User: The target is MJ0448, an uncharacterized Methanocaldococcus jannaschii protein.

Target sequence: MIKILVDNTAYKKFFAQHGFSALIEINNKRILFDAGQNSITLRENLRLFNEKEGFDYIVLSHGHYDHCDGLKYVIENDLINGKVIAHKDAFLDKYAGNRYIGIDEEIKEYLLKKADLEIIEEPYKIDKDIIVSGYVPREYEYEMEEFQCIKDGKRVKDEVNDDMFLIAKGILITGCSHSGIINVVEYGKKLSEIKGVLGGFHLVGVSDNYLNRIVDYFKSQDFWIMPMHCTGFKALTKLSQLNNFVYGHVGKIIGI

Starting nanobody: QVQLVESGGGMVQPGGSLRLSCAASGFEFDDYRMNWVRRAPGKGPEWVSTISWSGGSTSYADSVEGRFTISRDNAKNTLYLQMNSLKPEDTALYYCARDETWYESGFDYWGQGTQVTVSS

Computed backbone of the complex, before any changes:
């Protein structure tokens, strides 16, 4: 079962916030995929789902604050029962323009010094039905927002090499798809049969030509899509016209 | 009810210093990224600085980097801006703002502001 815990849109009693988080429960494992932007929203949406137990795995889709800083709640309440899975570049100091957008320093220090941290670059199996992608190859042209990071004391372009997705029983879960959503899906197909794709497709601010290419790509697929978070309103208006579109929000439960 | 109340503004000569405070209430202050934003006379809002919820990660606009220091005291629910080497172009109404959306340049709650005037 997959529960959407944090998204920019919420249904009824749930709280919306800019960010993403999903709870995956299969094979007696509880997996938190991202944690949203802050403690309050994650805590309250977990409470509304009656979710009180800790997590066997935490997967970070990438090192941006709106995916990671909700870990404050998880850490302060001792809810990490097992491993935290991330790419090493998730812990870089990250910027959009001058503005810091990386993980909060206290959370970063905890993850690096205290957590059972599993740094990956290659596909990582949690079990027979659950795969974390690792680094996503950039084989298809894509548009990406200009990000920066600090490497070896220098401000350089951030390719967001830490962008990762998770597949659970054929459902692909992505945070923001900073690798390009076609690259995400096509790499996912090499790792598993795909029945559905959910999360942030990062189509806010992209060119009309690129957006039309993305719409045409998904029109030809035989799996459902649930674009959320950073996908953007303009892109949602176009993608919502596809027969395989599913409306996503906090409070959504996906059977698997 | 969310409230943000700025203080510590005033008149100062070029090269002077001021320390702004923002008292926060009505929400869990230590869960939020916080910002300073300013409006110069006849201009729109300009982002000045951002601080992460713990205070461990900070960032600044180019125009103030090296001169201004953002900080927070989560035990007192207070945000600060230490402004050194002030210039006439720093003259503005200074607001503290709570951050909900980083890529839309939007803040969901603002204070009323405190005036900083830098003149000879």
């Amino acid at each position: 079962m997959i529960k959407i815990l944090v998204d920019n849109t919420a249904y009824k009693k749930f709280f919306a916030q800019h960010g993403f988080s999903a709870l995956i429960e299969i094979n007696n494992k509880r997996i938190l995929f991202d944690a949203g932007q802050n403690s309050i929203t994650l805590r309250e949406n977990l409470r509304l789902f009656n979710e009180k137990e800790g997590f066997d795995y935490i997967v970070l889709s990438h090192g941006h604050y709106d995916h990671c800083d909700g870990l404050k709640y998880v850490i302060e309440n001792d809810l990490i029962n097992g491993k935290v899975i991330a790419h090493k570049d998730a812990f870089l100091d990250k910027y959009a323009g001058n503005r810091y957008i990386g993980i909060d320093e206290e959370i970063k220090e905890y993850l690096l010094k205290k957590a059972d941290l599993e740094i990956i670059e290659e596909p990582y199996k949690i079990d027979k039905d659950i795969i974390v992608s690792g680094y996503v190859p950039r084989e298809y042209e894509y548009e990406m927002e200009e990000f920066q990071c600090i490497k070896d004391g220098k401000r350089v372009k951030d390719e967001v090499n830490d962008d990762m997705f998770l597949i659970a029983k054929g459902i692909l879960i992505t945070g923001c798809s900073h690798s390009g959503i076609i690259n995400v899906v096509e790499y996912g197909k090499k790792l598993s049969e795909i029945k559905g794709v959910l999360g942030g497709f990062h189509l806010v601010g992209v060119s009309d030509n690129y957006l039309n290419r993305i719409v045409d790509y998904f029109k030809s697929q035989d799996f459902w899509i649930m674009p959320m978070h950073c996908t953007g309103f303009k892109a949602l208006t176009k993608l919502s016209q596809l027969n395989n579109f599913v409306y996503g929000h906090v409070g959504k439960i996906i059977g698997i | 009810q969310v409230q943000l109340v700025e203080s510590g503004g005033g008149m100062v000569q070029p090269g002077g210093s001021l320390r702004l405070s923002c008292a926060a209430s009505g929400f869990e202050f230590d869960d939020y990224r916080m910002n300073w934003v300013r409006r110069a006379p006849g201009k729109g809002p300009e982002w000045v600085s951002t601080i992460s919820w713990s205070g461990g990660s900070t960032s600044y606009a180019d125009s103030v980097e090296g001169r201004f220091t953002i900080s927070r005291d989560n035990a007192k629910n207070t945000l600060y801006l230490q402004m050194n080497s002030l210039k006439p172009e720093d003259t503005a109404l200074y607001y503290c703002a709570r951050d909900e959306t980083w890529y839309e340049s939007g803040f969901d709650y603002w204070g009323q502001g405190t005036q900083v005037t830098v003149s000879s």

Expert: All structures and binding outcomes here are computed rather than measured.

User: The first round is N35S+T50V+E100Q. Binder N35 and T50 graze target R99, and E100 grazes target H18 and Q37. Is binding predicted to strengthen or weaken?

Expert: Neither; predicted binding stays about the same, so the starting design remains the reference. S35 makes no lasting contact, V50 brushes target Y100, and the Q100 backbone hydrogen-bonds to target Q37, apparently adding little.

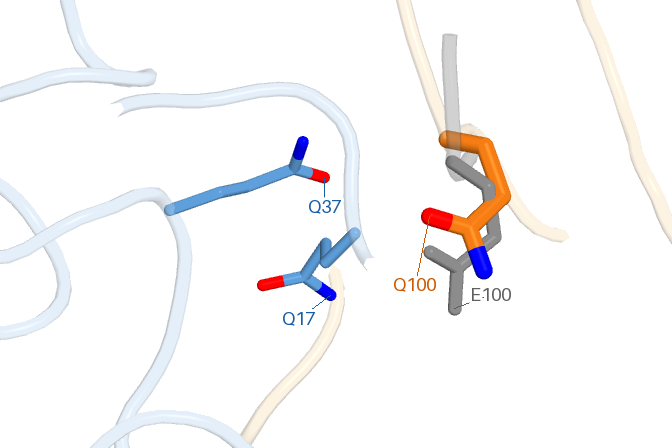
E100Q is shown with the old side chain gray, the new one orange, and target Q17 and Q37 blue. These views use one predicted model apiece and draw its polar contacts as dashes; the text goes by what most predictions agree on, which may be fewer bonds.

User: Binder Y32 rests on target I40, while R33 meets target Y65 and the Y100 backbone. N35 and G56 skim target R99 and E105, respectively. How does Y32W+R33M+N35Y+G56Y alter recognition?

Expert: Predicted recognition worsens greatly, and the reference stays. No reliable pose emerges. Three enlarged side chains may crowd the interface, but none is tested alone.

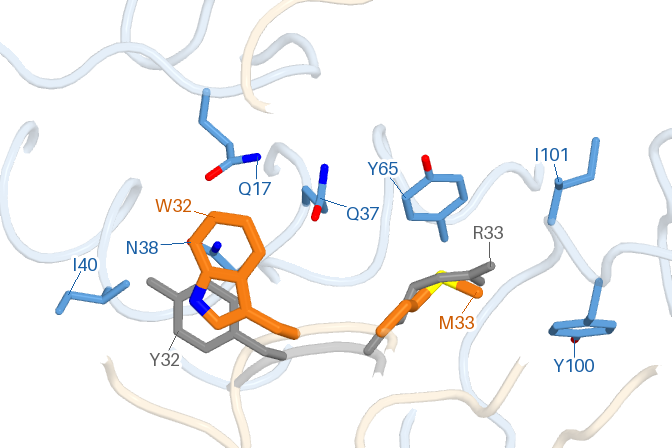
R33M and Y32W appear with target I40, Y65 and Y100.

User: Binder R33 lies near the like-charged target R99, which forms a salt bridge with binder D99 and brushes binder F107. T101 grazes target H18. Characterise the outcome of R33W+D99Y+T101S+F107D.

Expert: Predicted binding is essentially unchanged, so nothing carries forward. W33 and Y99 pack against target Y65, S101 hydrogen-bonds to it, and D107 takes over the salt bridge. These gains may simply replace what is lost.

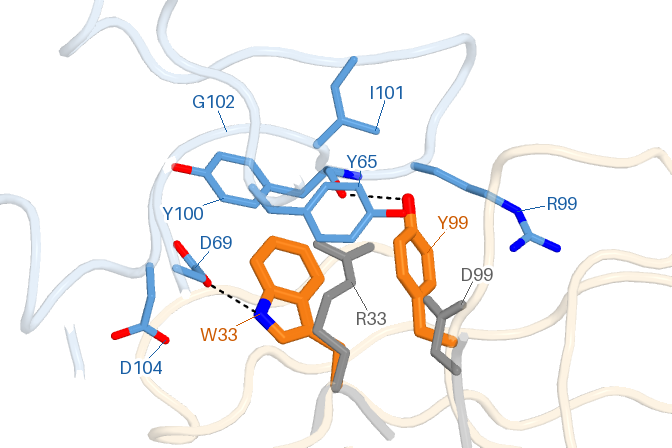
R33W and D99Y appear with target Y65, D69, R99 and Y100.

User: Should I prioritize R33W+N35S+T50V+Y103H? The first three positions start with the contacts already described, and binder Y103 skims target N8 and H18.

Expert: Yes; predicted binding rises sharply, and this becomes the reference. W33 lies against target Y65 and Y100 and hydrogen-bonds to target D69. V50 packs against target R99, H103 hydrogen-bonds to target E145, and S35 has no stable partner. Better packing and less charge repulsion may help, though no mutation earns the credit alone.

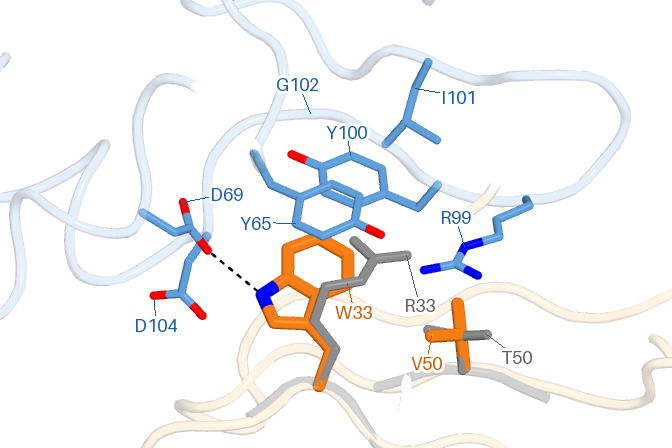
R33W and T50V appear with target Y65, D69, R99 and Y100.

User: W33K+V50R+H103Y replaces the binder residues touching target Y65, Y100, D69, R99 and E145. Is it predicted to strengthen or weaken binding?

Expert: To weaken it severely, so the reference holds. The binder cannot be placed with confidence. Added positive charges near target R99 are a plausible cause.

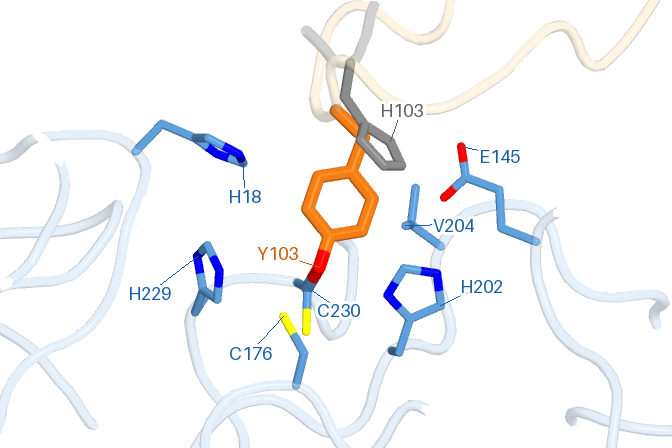
H103Y appears with target H18, E145, H202 and V204.

User: Binder W33 contacts target Y65, Y100 and D69, T58 grazes target Y100, and binder R98 has no steady partner. How does W33R+T58W+R98K alter recognition?

Expert: Modelled recognition becomes far worse, and the variant is dropped. Its pose is too uncertain to explain why. The starting design accommodates R33, so the other mutations or the combination may be responsible.

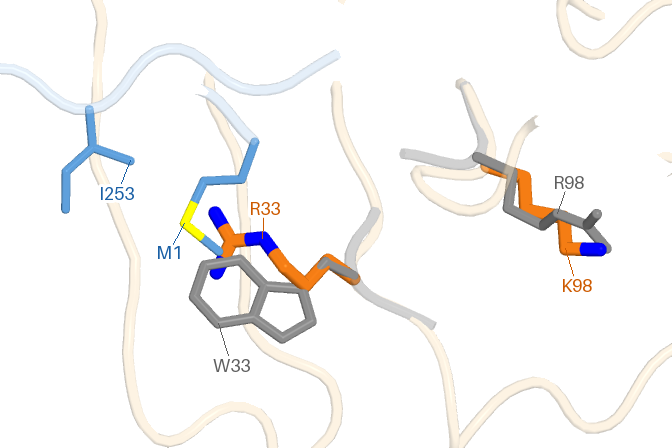
W33R and R98K appear with target M1 and I253, the old binder overlaid on the new pose.

User: Binder T58 skims target Y100, T101 hydrogen-bonds to target H18, and binder E65 and S105 lack stable contacts. Characterise the outcome of T58Y+E65Y+T101S+S105H.

Expert: Predicted binding improves, making this the reference. S101 still rests on target H18, trading that hydrogen bond for one from its backbone to target R99. Y58 only skims target Y100, and binder Y65 and H105 have no steady partners, so the contacts explain little of the gain.

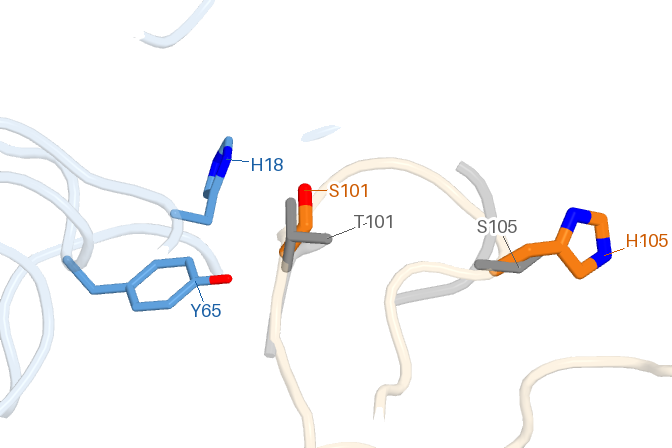
T101S and S105H appear with target H18 and Y65.

User: Should I prioritize Y32H+S101T? Binder Y32 now brushes target Q17, N38 and I40, and S101 contacts target H18 and R99.

Expert: No; predicted binding falls steeply, so keep the reference. No dependable pose shows why, and earlier references accommodate T101.

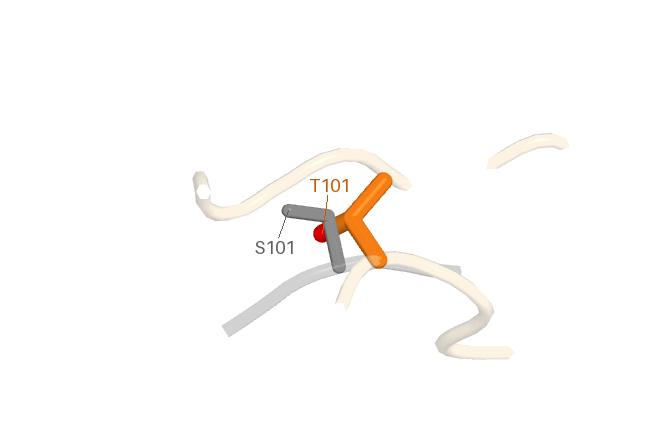
S101T appears with the old binder overlaid on the new pose and no target residue close enough to draw.

User: Binder W53 touches target D69, K72, D104, E106 and I107. S57 meets target Y100 and E105, and E100 hydrogen-bonds to target H18 and Q37. Is W53K+S57Y+E100N predicted to strengthen or weaken binding?

Expert: To weaken it greatly, leaving the reference in place. The modelled complex is unreliable. Lysine might seem suited to that acidic patch, but probably cannot replace tryptophan's broad packing surface. The other mutations may also contribute.

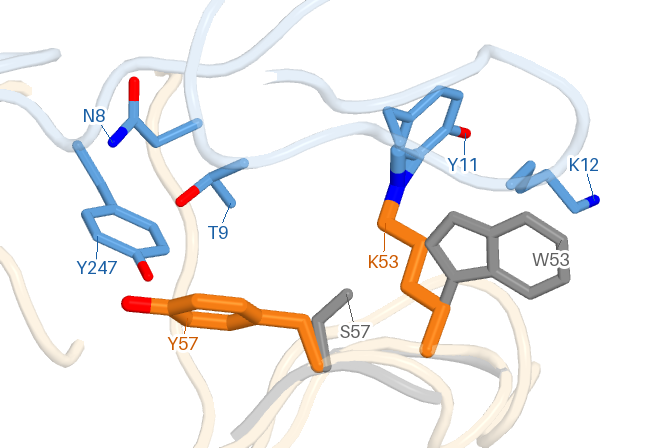
W53K and S57Y appear with target N8, Y11 and K12, the old binder overlaid on the new pose.

User: Binder S101 contacts target H18 and R99, while H105 has no lasting contact. How does S101T+H105Y alter recognition?

Expert: Predicted recognition deteriorates sharply, and neither mutation is kept. No trustworthy pose results. S101T features in both this loss and the one with Y32H, but neither round isolates it.

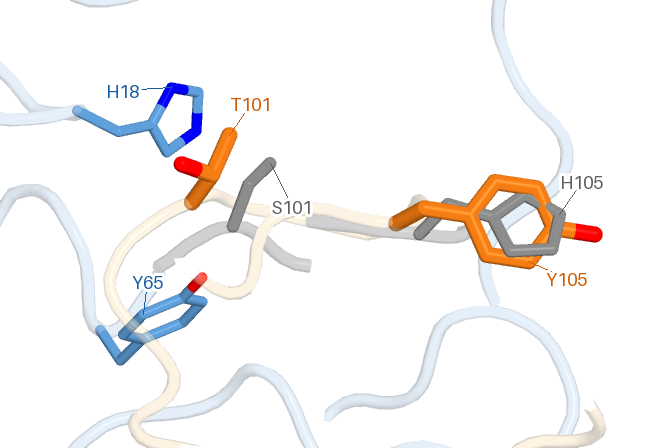
S101T and H105Y appear with target H18 and Y65.

User: Binder H103 now only grazes target E145, H202 and V204. Characterise the outcome of H103Y alone.

Expert: Computed binding is about the same, so H103 stays. Y103 packs against target H18, V204 and C230, while binder E28 loses its salt bridge to target R43. Either ring seems acceptable, which points toward W33K or V50R in the earlier loss involving H103Y.

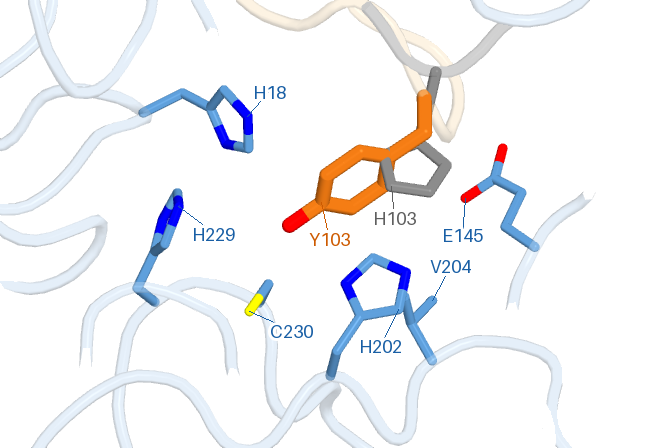
H103Y appears with target H18, E145, V204 and C230.

User: Should I prioritize E28Y+W33R+S101T? Binder E28 touches target I40 and pairs with target R43. W33 contacts target Y65, Y100 and D69, and S101 meets target H18 and R99.

Expert: Yes; predicted binding rises, and this becomes the reference. Y28 rests on target I40 without the salt bridge, R33 regains its starting contacts, and T101 adds a hydrogen bond to target H18. Binder E100 and F107 also engage target Y65 and R99, respectively, so CDR3 may sit better. W33R and S101T both appear in earlier losses, suggesting that their effects depend on the surrounding sequence.

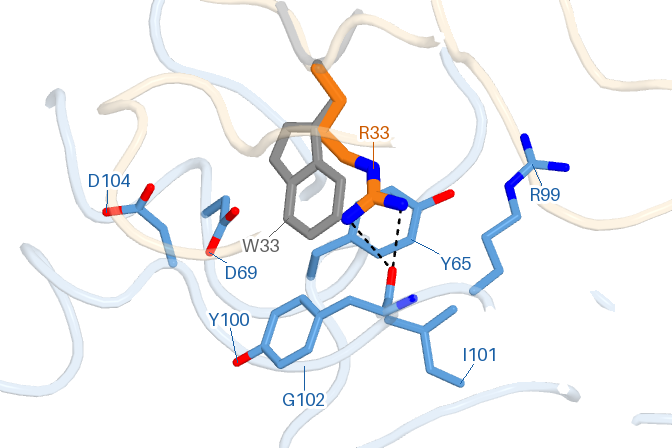
W33R appears with target Y65, D69, R99 and Y100.

User: Binder Y32 rests on target I40, while binder Y65 and H105 lack steady contacts. Is Y32H+Y65E+H105S predicted to strengthen or weaken binding?

Expert: Neither; predicted binding hardly moves, and the reference stands. H32 brushes target N38, E65 brushes target N98, and S105 stays unengaged. These positions seem peripheral here, and Y32H is tolerated in this combination.

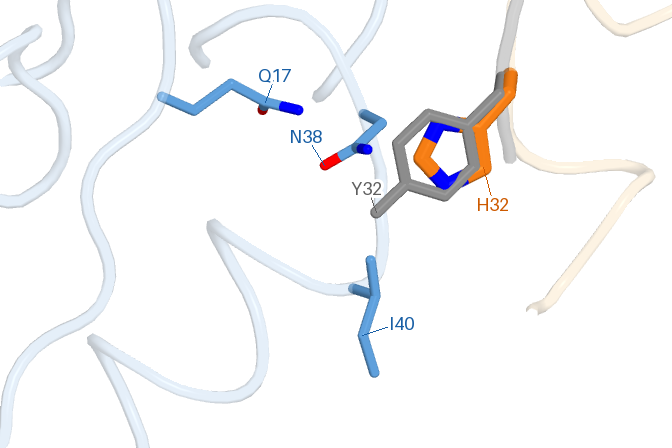
Y32H appears with target Q17, N38 and I40.

User: Binder W102 packs among target Y65, D66, A96, R99, I101 and F147 and hydrogen-bonds to target E145. How does W102Y alter recognition?

Expert: Predicted recognition worsens drastically, so W102 stays. This mutation alone leaves no convincing pose. Tyrosine probably cannot reproduce the larger indole ring's fit or the placement of its hydrogen bond.

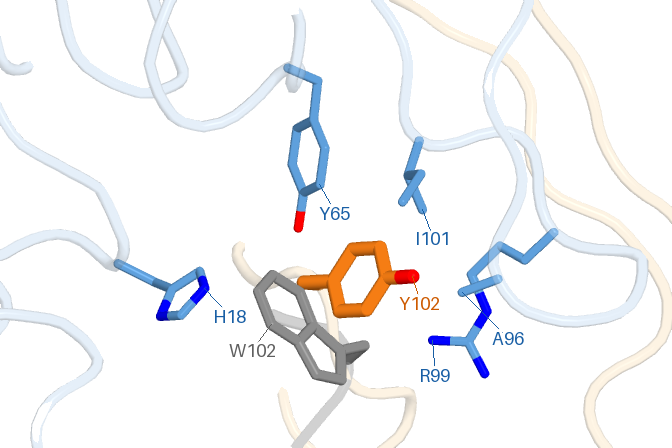
W102Y appears with target Y65, A96, R99 and I101, the old binder overlaid on the new pose.

User: Which design comes out best overall?

Expert: The one carrying E28Y+N35S+T50V+T58Y+E65Y+Y103H+S105H, with positions 33 and 101 back at their starting residues. Its interface is confidently modelled, and it is predicted to bind far better than the start.

Final sequence: QVQLVESGGGMVQPGGSLRLSCAASGFYFDDYRMSWVRRAPGKGPEWVSVISWSGGSYSYADSVYGRFTISRDNAKNTLYLQMNSLKPEDTALYYCARDETWHEHGFDYWGQGTQVTVSS

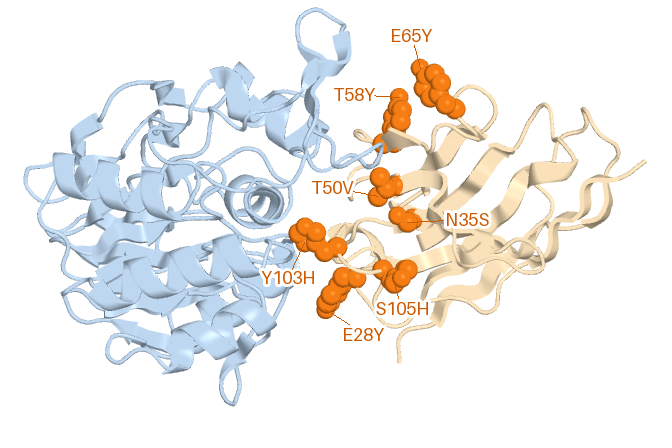
The whole final complex shows the target pale blue, the binder pale orange, and side chains differing from the start as orange spheres.

User: What does this target want from a binder?

Expert: The predictions favor tryptophans at binder 102, against the target loops around Y65 and R99, and at 53, between target D69, K72 and I107. Only W102 is tested alone.

Around them, the favored designs keep acidic D30 and D31 for target K72, D99 for target R99, and serines at 52, 54, 57 and 59 for hydrogen bonds along target N98 to E105. That advice rests mainly on contacts. Binder 33 accepts arginine or tryptophan against target Y65, and 101 serine or threonine against target H18, depending on context. Position 103 takes histidine or tyrosine, and valine at 50 accompanies the largest gain.

The predictions argue against shrinking W102 and, less certainly because they come in combinations, against lysine at 33 or 53, arginine at 50, and added bulk at 32, 35 and 56 together.